# A minibinder against a glutathione transferase

Our target is a glutathione transferase from the NPAAA clade: MSLQLVLLIKNIVGVSWKSVFTVDEKEREKNVAETYEGLQFLENEIKEKKFFGGEELGLVDITAVYVAYWIPLVQEIAGLELLTTEKFPNLYRWTQEFVNHPIVKESLPPRDPVFAFFKGRYEGLLASK

Our starting design is a minibinder of 63 residues: SLTPQERRNRATRRIIRSLQAAAIETASEPDPSISAVDAAIDRVLGENYAEFLRAQQAVREAQ

Picture two binder helices lying across a mostly helical site. Helix 1 runs from the target's E56, past I62, I103 and E106, to W70, W17 and R121. After a loop, helix 2 comes back along the target's K18, V13 and K10 to L59.

Every structure and outcome here comes from computation, with nothing measured at the bench. We compare each mutant with the best design so far, initially the starting design, and carry its mutations forward only if it ranks higher.

## Along the two helices

We begin with D42Q and Q63Y, a mutant one would expect to bind far more weakly than the starting design. On helix 2, D42 forms a salt bridge with the target's K10, and glutamine keeps the contact without the charge. At the binder's tail, Y63 loses a faint contact with target E56. The lost bridge is a tempting explanation, but this pair cannot establish it.

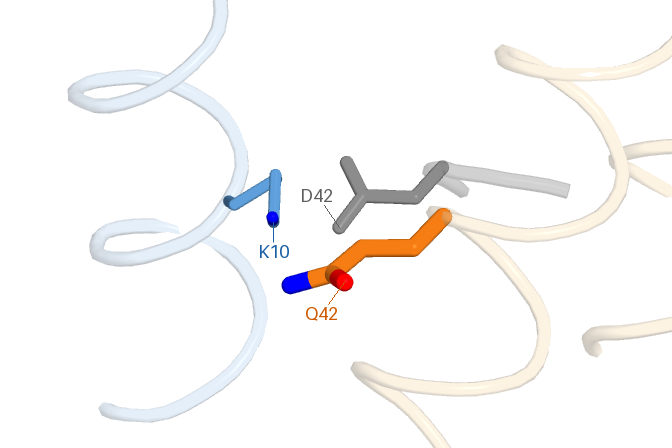
D42Q beside target K10, with the old side chain gray, the new one orange and the target blue. In every panel, a dashed line is a polar contact in that particular model; the text counts only contacts that most of the models share.

In silico, N9H with A23G should lower affinity sharply. On helix 1, N9 rests against the target's I103 and A23 against its W70. The mutant cannot be placed reliably, so we have no new contacts to read. Glycine tends to destabilize helices, which may contribute.

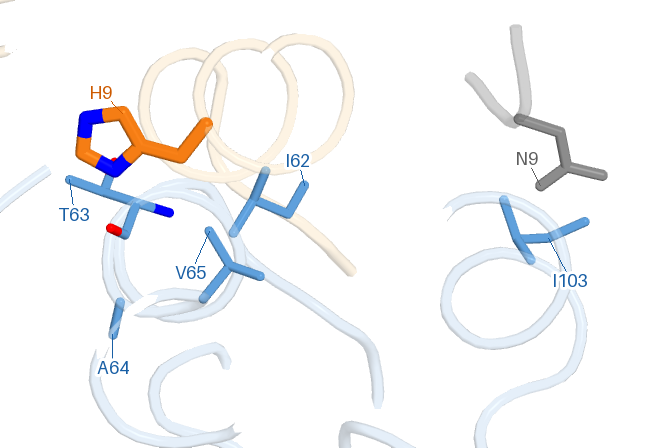
N9H laid onto the earlier design's pose, near target I62, V65 and I103.

With S28D and F52V, the modelled binder appears to bind much less tightly. At the end of helix 1, position 28 loses its backbone hydrogen bond to target R121. On helix 2, F52 covers the target's G58, L59 and I62, whereas the smaller valine makes no lasting contact. Either loss could matter.

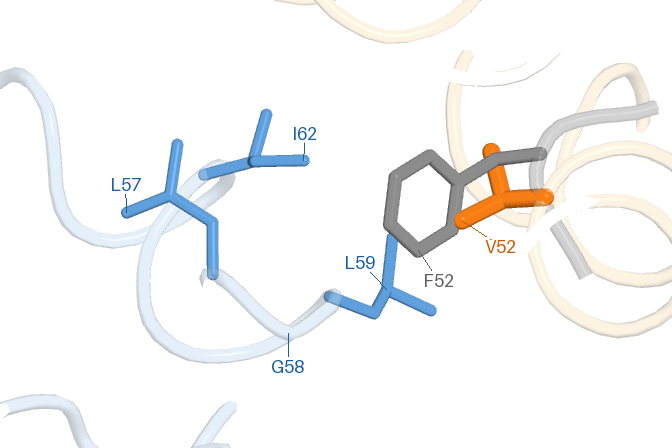
F52V with target L57, G58, L59 and I62.

Carrying I34D and V59K, the binder is impaired in predicted binding. Early in helix 2, I34 lies against target G14 and K18, and aspartate trades that packing for a salt bridge to K18. Near the helix's far end, K59 pairs with target E56, where valine had no stable partner. New salt bridges, then, need not improve a design.

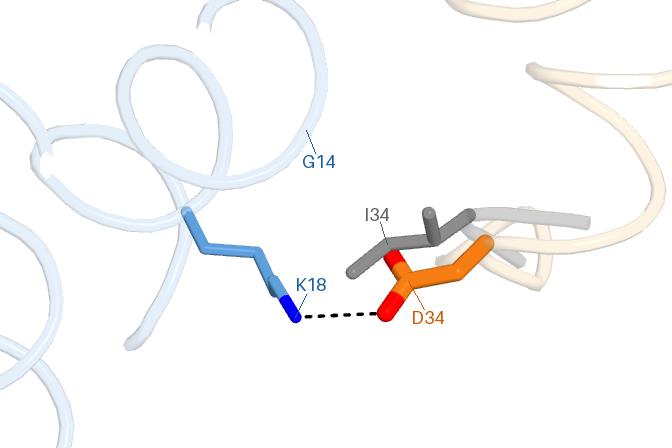
I34D beside target G14 and K18.

For I15Y with P30Y, the forecast is little or no change in affinity. On helix 1, Y15 keeps isoleucine's contact with target I62, reaches L59 and hydrogen bonds to T63. Loop position 30 only grazes target R121, before and after. Binder I16 loses its contact with I62, so gains and losses may cancel.

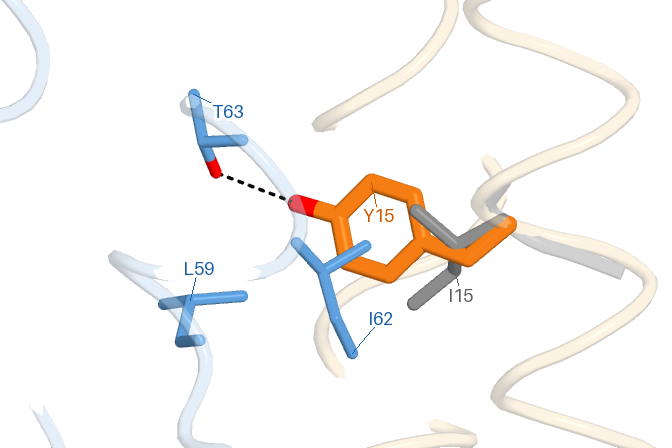
I15Y with target L59, I62 and T63.

Introduced together, P30W and F52E are a setback for computed binding. Where proline hardly reaches the target, tryptophan lies against its F21, R121, Y122 and L125. But E52 leaves the patch around target L59 and meets L3 instead. Removing an aromatic ring from that nonpolar surface plausibly costs more than the loop gains.

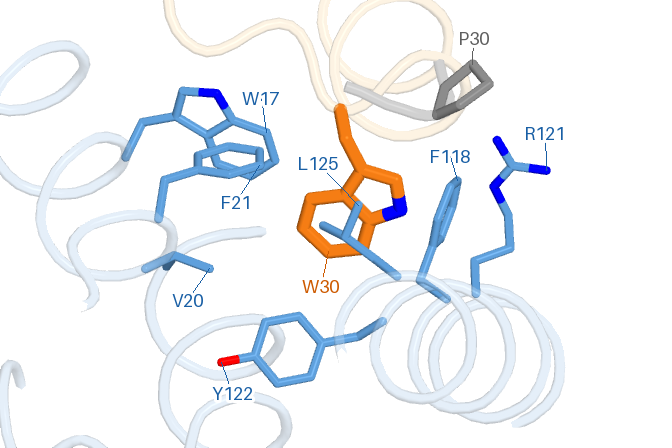
P30W, with the old binder laid onto the new pose, near target F21, R121, Y122 and L125.

One would expect the I16V and I41M mutant to bind about as tightly as the best design so far. On helix 1, I16 touches target I62, V104 and S107, and valine retains only S107. On helix 2, methionine keeps the contact with target K10 and adds V13. These could be offsetting effects, or simply two mild changes.

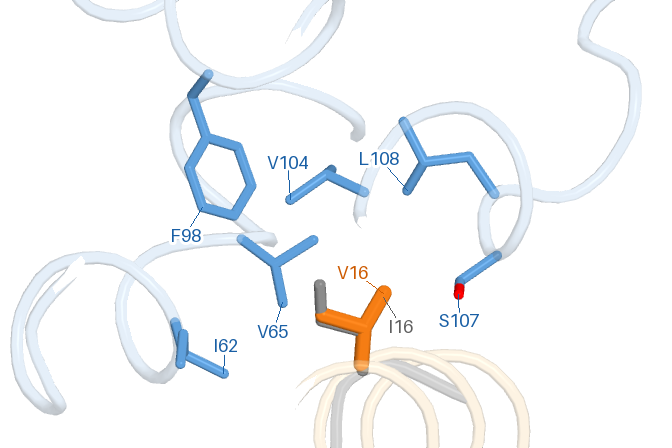
I16V among target I62, V104 and S107.

In silico, A27G with D42G should leave affinity about where it is. Near the end of helix 1, G27 gives up packing against target W17 and F118 but keeps the backbone hydrogen bond to R121. G42 loses the salt bridge to target K10. That bridge seems dispensable here, so its loss alone hardly explains our first mutant.

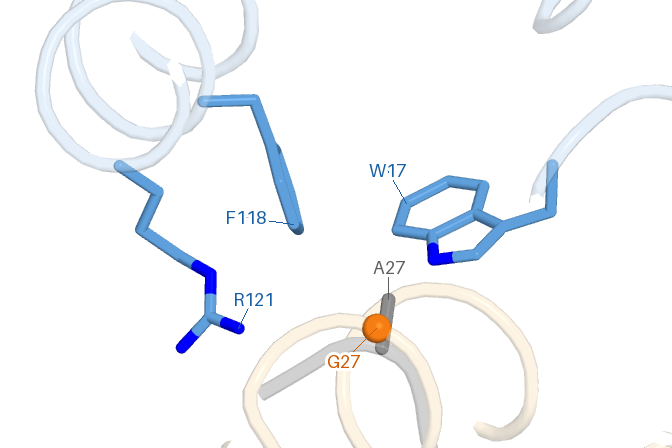
A27G with target W17, F118 and R121.

With R13L and L45Y, the binder is predicted to hold the target far less tightly. On helix 1, leucine preserves R13's packing against target I103 and E106, but cannot form its salt bridge to E106. On helix 2, Y45 presses against target L59 and T63, which leucine only brushes. Lost charge or added bulk could be responsible.

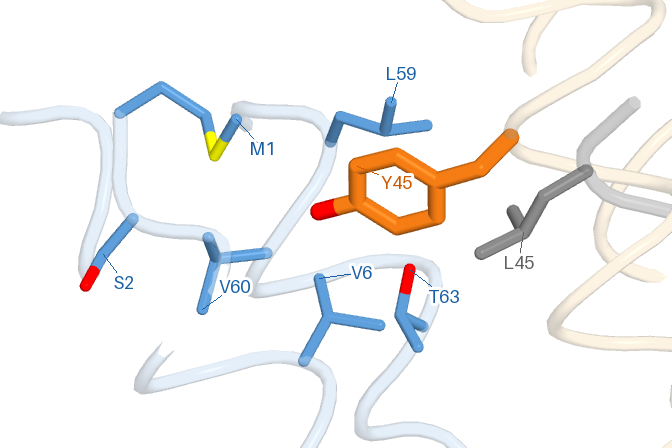
L45Y near target V6, L59 and T63.

Carrying I16V and D42L, the binder has weaker expected binding. V16 again keeps only target S107, while L42 touches target K10 without pairing with its charge. Since I16V is tolerated alongside I41M, suspicion falls on leucine, which may suit this polar spot poorly. Still, M41 could have masked a cost of valine.

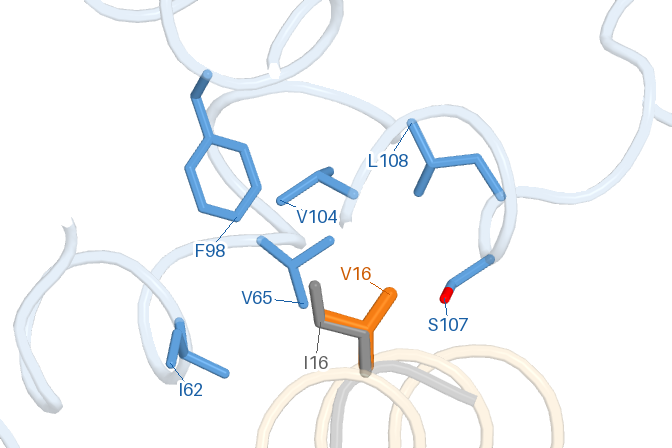
I16V in this mutant, with target I62, V104 and S107.

For I15M with I41D, the prediction flags a loss of affinity. M15 keeps target I62 and adds L59. D41 keeps little of isoleucine's contact with target K10 despite their opposite charges, and binder D38 loses its packing there too. With methionine tolerated at 41, we might infer that this position prefers a nonpolar side chain against lysine's hydrocarbon stem.

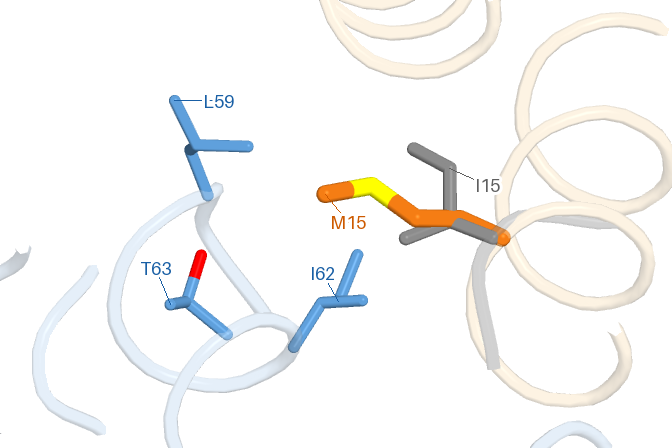
I15M with target L59, I62 and T63.

Introduced into this binder, R13V and L19Y are a major setback for predicted binding. V13 loses the salt bridge to target E106 and most of arginine's packing. Midway along helix 1, Y19 keeps leucine's contact with target V65 and adds Y66. Both replacements of R13 accompany large losses, which suggests the arginine matters, though neither is tested alone.

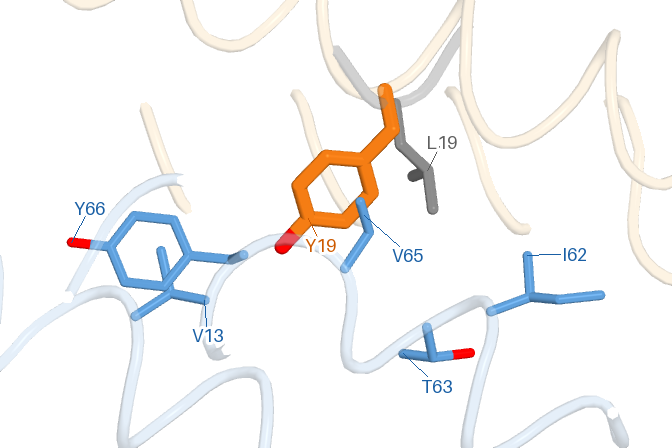
L19Y near target I62, V65 and Y66.

## Around the target's V13, L59 and V65

One would expect the V37L and Y49V mutant to bind more tightly than the best design so far. Both helix 2 positions keep their target partners, V13 for L37 and L59 for V49. Nearby, binder I34 gains contact with target W17. The new sizes may fit these nonpolar surfaces better, though the contacts do not say which mutation helps. We carry both forward.

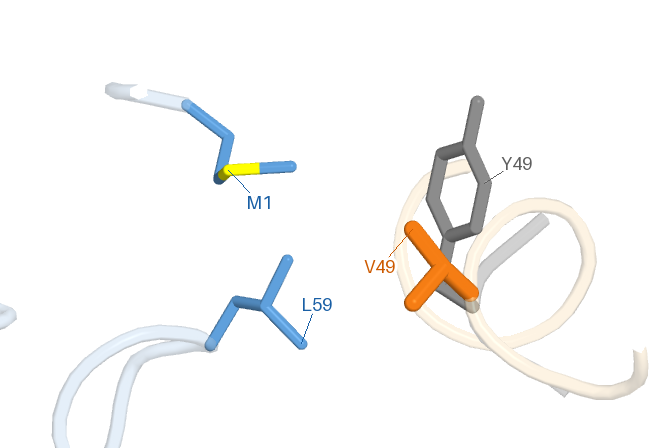
Y49V beside target M1 and L59.

In silico, adding L19S and Q56S should lower affinity greatly. Position 19 gives up packing against target V65, although it gains a backbone hydrogen bond to Y66. On helix 2, S56 loses only glancing contacts with target L57 and G58. Binder L37 also slips off target V13. The likelier cause is a small polar residue replacing leucine on a hydrophobic surface.

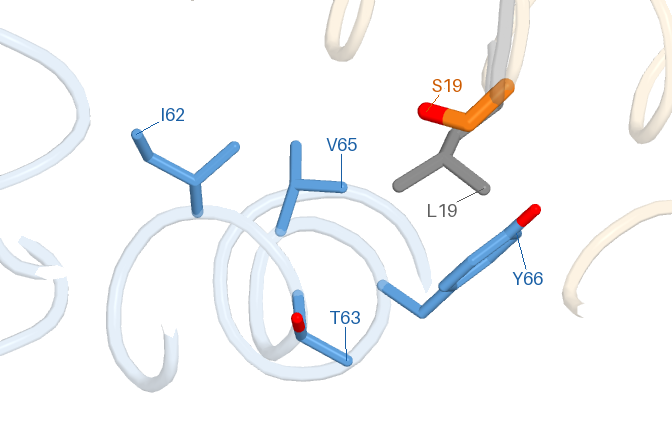
L19S with target I62, T63, V65 and Y66.

With R8K and Q56Y, the modelled binder appears to bind about as tightly as the best design so far. Early in helix 1, R8's salt bridge to target E56 gives way to a hydrogen bond from lysine to the backbone of target L57, perhaps a fair exchange. Y56, like glutamine, only skims the surface.

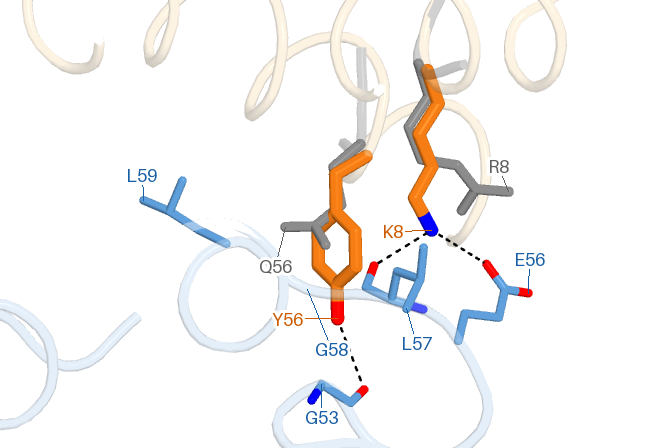
Q56Y and R8K near target G53, E56, L57 and G58.

## Around the target's aromatic residues

Carrying Q20Y and Q63I, the binder is impaired in computed binding. On helix 1, Q20 nestles among target Y69, W70, L108 and P109 and hydrogen bonds to W70. Tyrosine loses that bond and meets P109 and V114, while binder I24 also leaves W70. The tail loses only a faint touch on target E56, so the disruption around W70 seems the likelier cause.

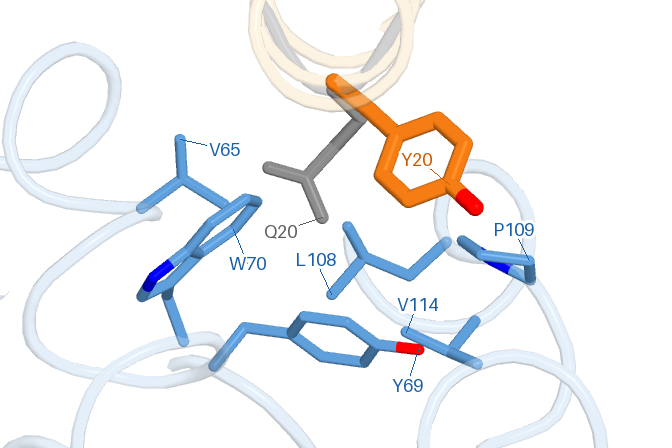
Q20Y among target Y69, W70, L108, P109 and V114.

For A27L with E29R, the prediction flags a gain in affinity. L27 meets target W17 and F118, as alanine does, and loop residue 29 keeps its backbone hydrogen bond to target R121. Leucine may fill the space by those rings more fully, but the charge reversal could also contribute. Both mutations join the best design so far.

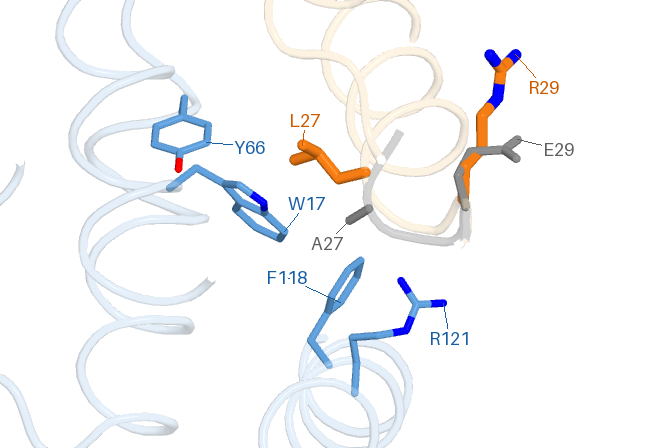
A27L and E29R with target W17, Y66, F118 and R121.

Introduced into this design, S28V and I34E are roughly neutral for predicted binding. V28 keeps serine's contacts with target F117 and R121 and adds F118. E34 stays against target G14, loses W17 and forms a salt bridge with K18. An acidic residue can evidently be accommodated at 34, at least in this company.

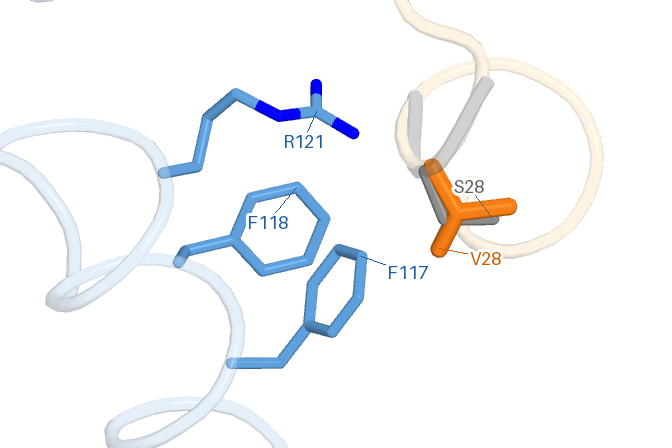
S28V beside target F117, F118 and R121.

One would expect the I16Y and F52L mutant to bind far more weakly than the best design so far. Y16 keeps target V104 and S107 and adds V65, F98 and L108, but binder R17 loses its hydrogen bond to the backbone of target E106. L52 scarcely reaches target L59 and I62, which phenylalanine covers. Crowding at 16, lost packing at 52, or both may explain it.

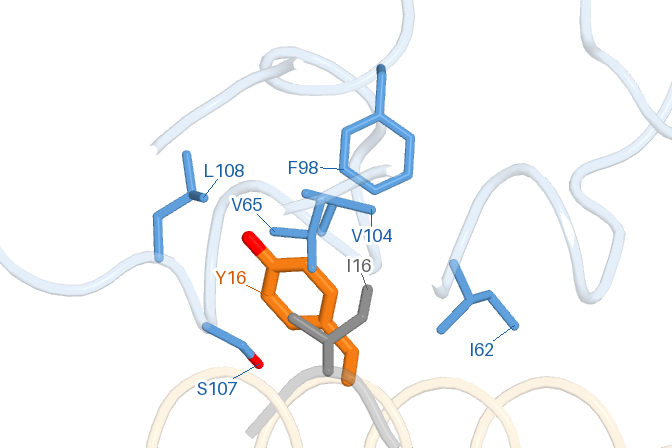
I16Y among target V65, F98, V104, S107 and L108.

## The whole interface

The best design overall carries A27L, E29R, V37L and Y49V: SLTPQERRNRATRRIIRSLQAAAIETLSRPDPSISALDAAIDRVLGENVAEFLRAQQAVREAQ

Its predicted binding is far better than that of the starting design, and its interface is modelled with confidence.

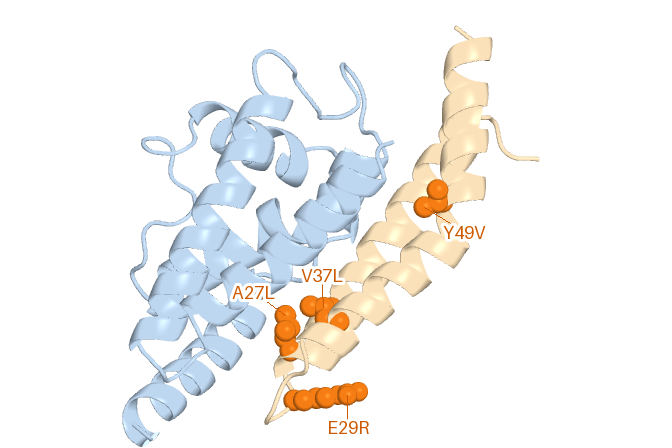
The final complex, with the target pale blue, the binder pale orange and the side chains that differ from the start as orange spheres.

So what does this target want from a binder? Our mutations come in pairs, so preferences at single positions remain inferences.

On helix 1, the predictions favor arginine at 13 to pair with target E106, a modest aliphatic residue at 16, leucine at 19 against target V65, and glutamine at 20 to hydrogen bond with target W70. Toward the loop, they favor leucine at 27 against target W17 and F118, together with arginine at 29.

On helix 2, they favor leucine at 37 together with valine at 49, a nonpolar residue at 41 beside target K10, and phenylalanine at 52 over target G58, L59 and I62. Aspartate is a reasonable choice at 42, though its salt bridge is not always needed.

They argue against replacing R13 or F52, against serine or tyrosine at 19, and against tyrosine at 16 or 20. Extra contacts and new salt bridges are no guarantee of progress. The favored designs keep the polar pairings of helix 1 and adjust the size of nonpolar side chains that already face the target.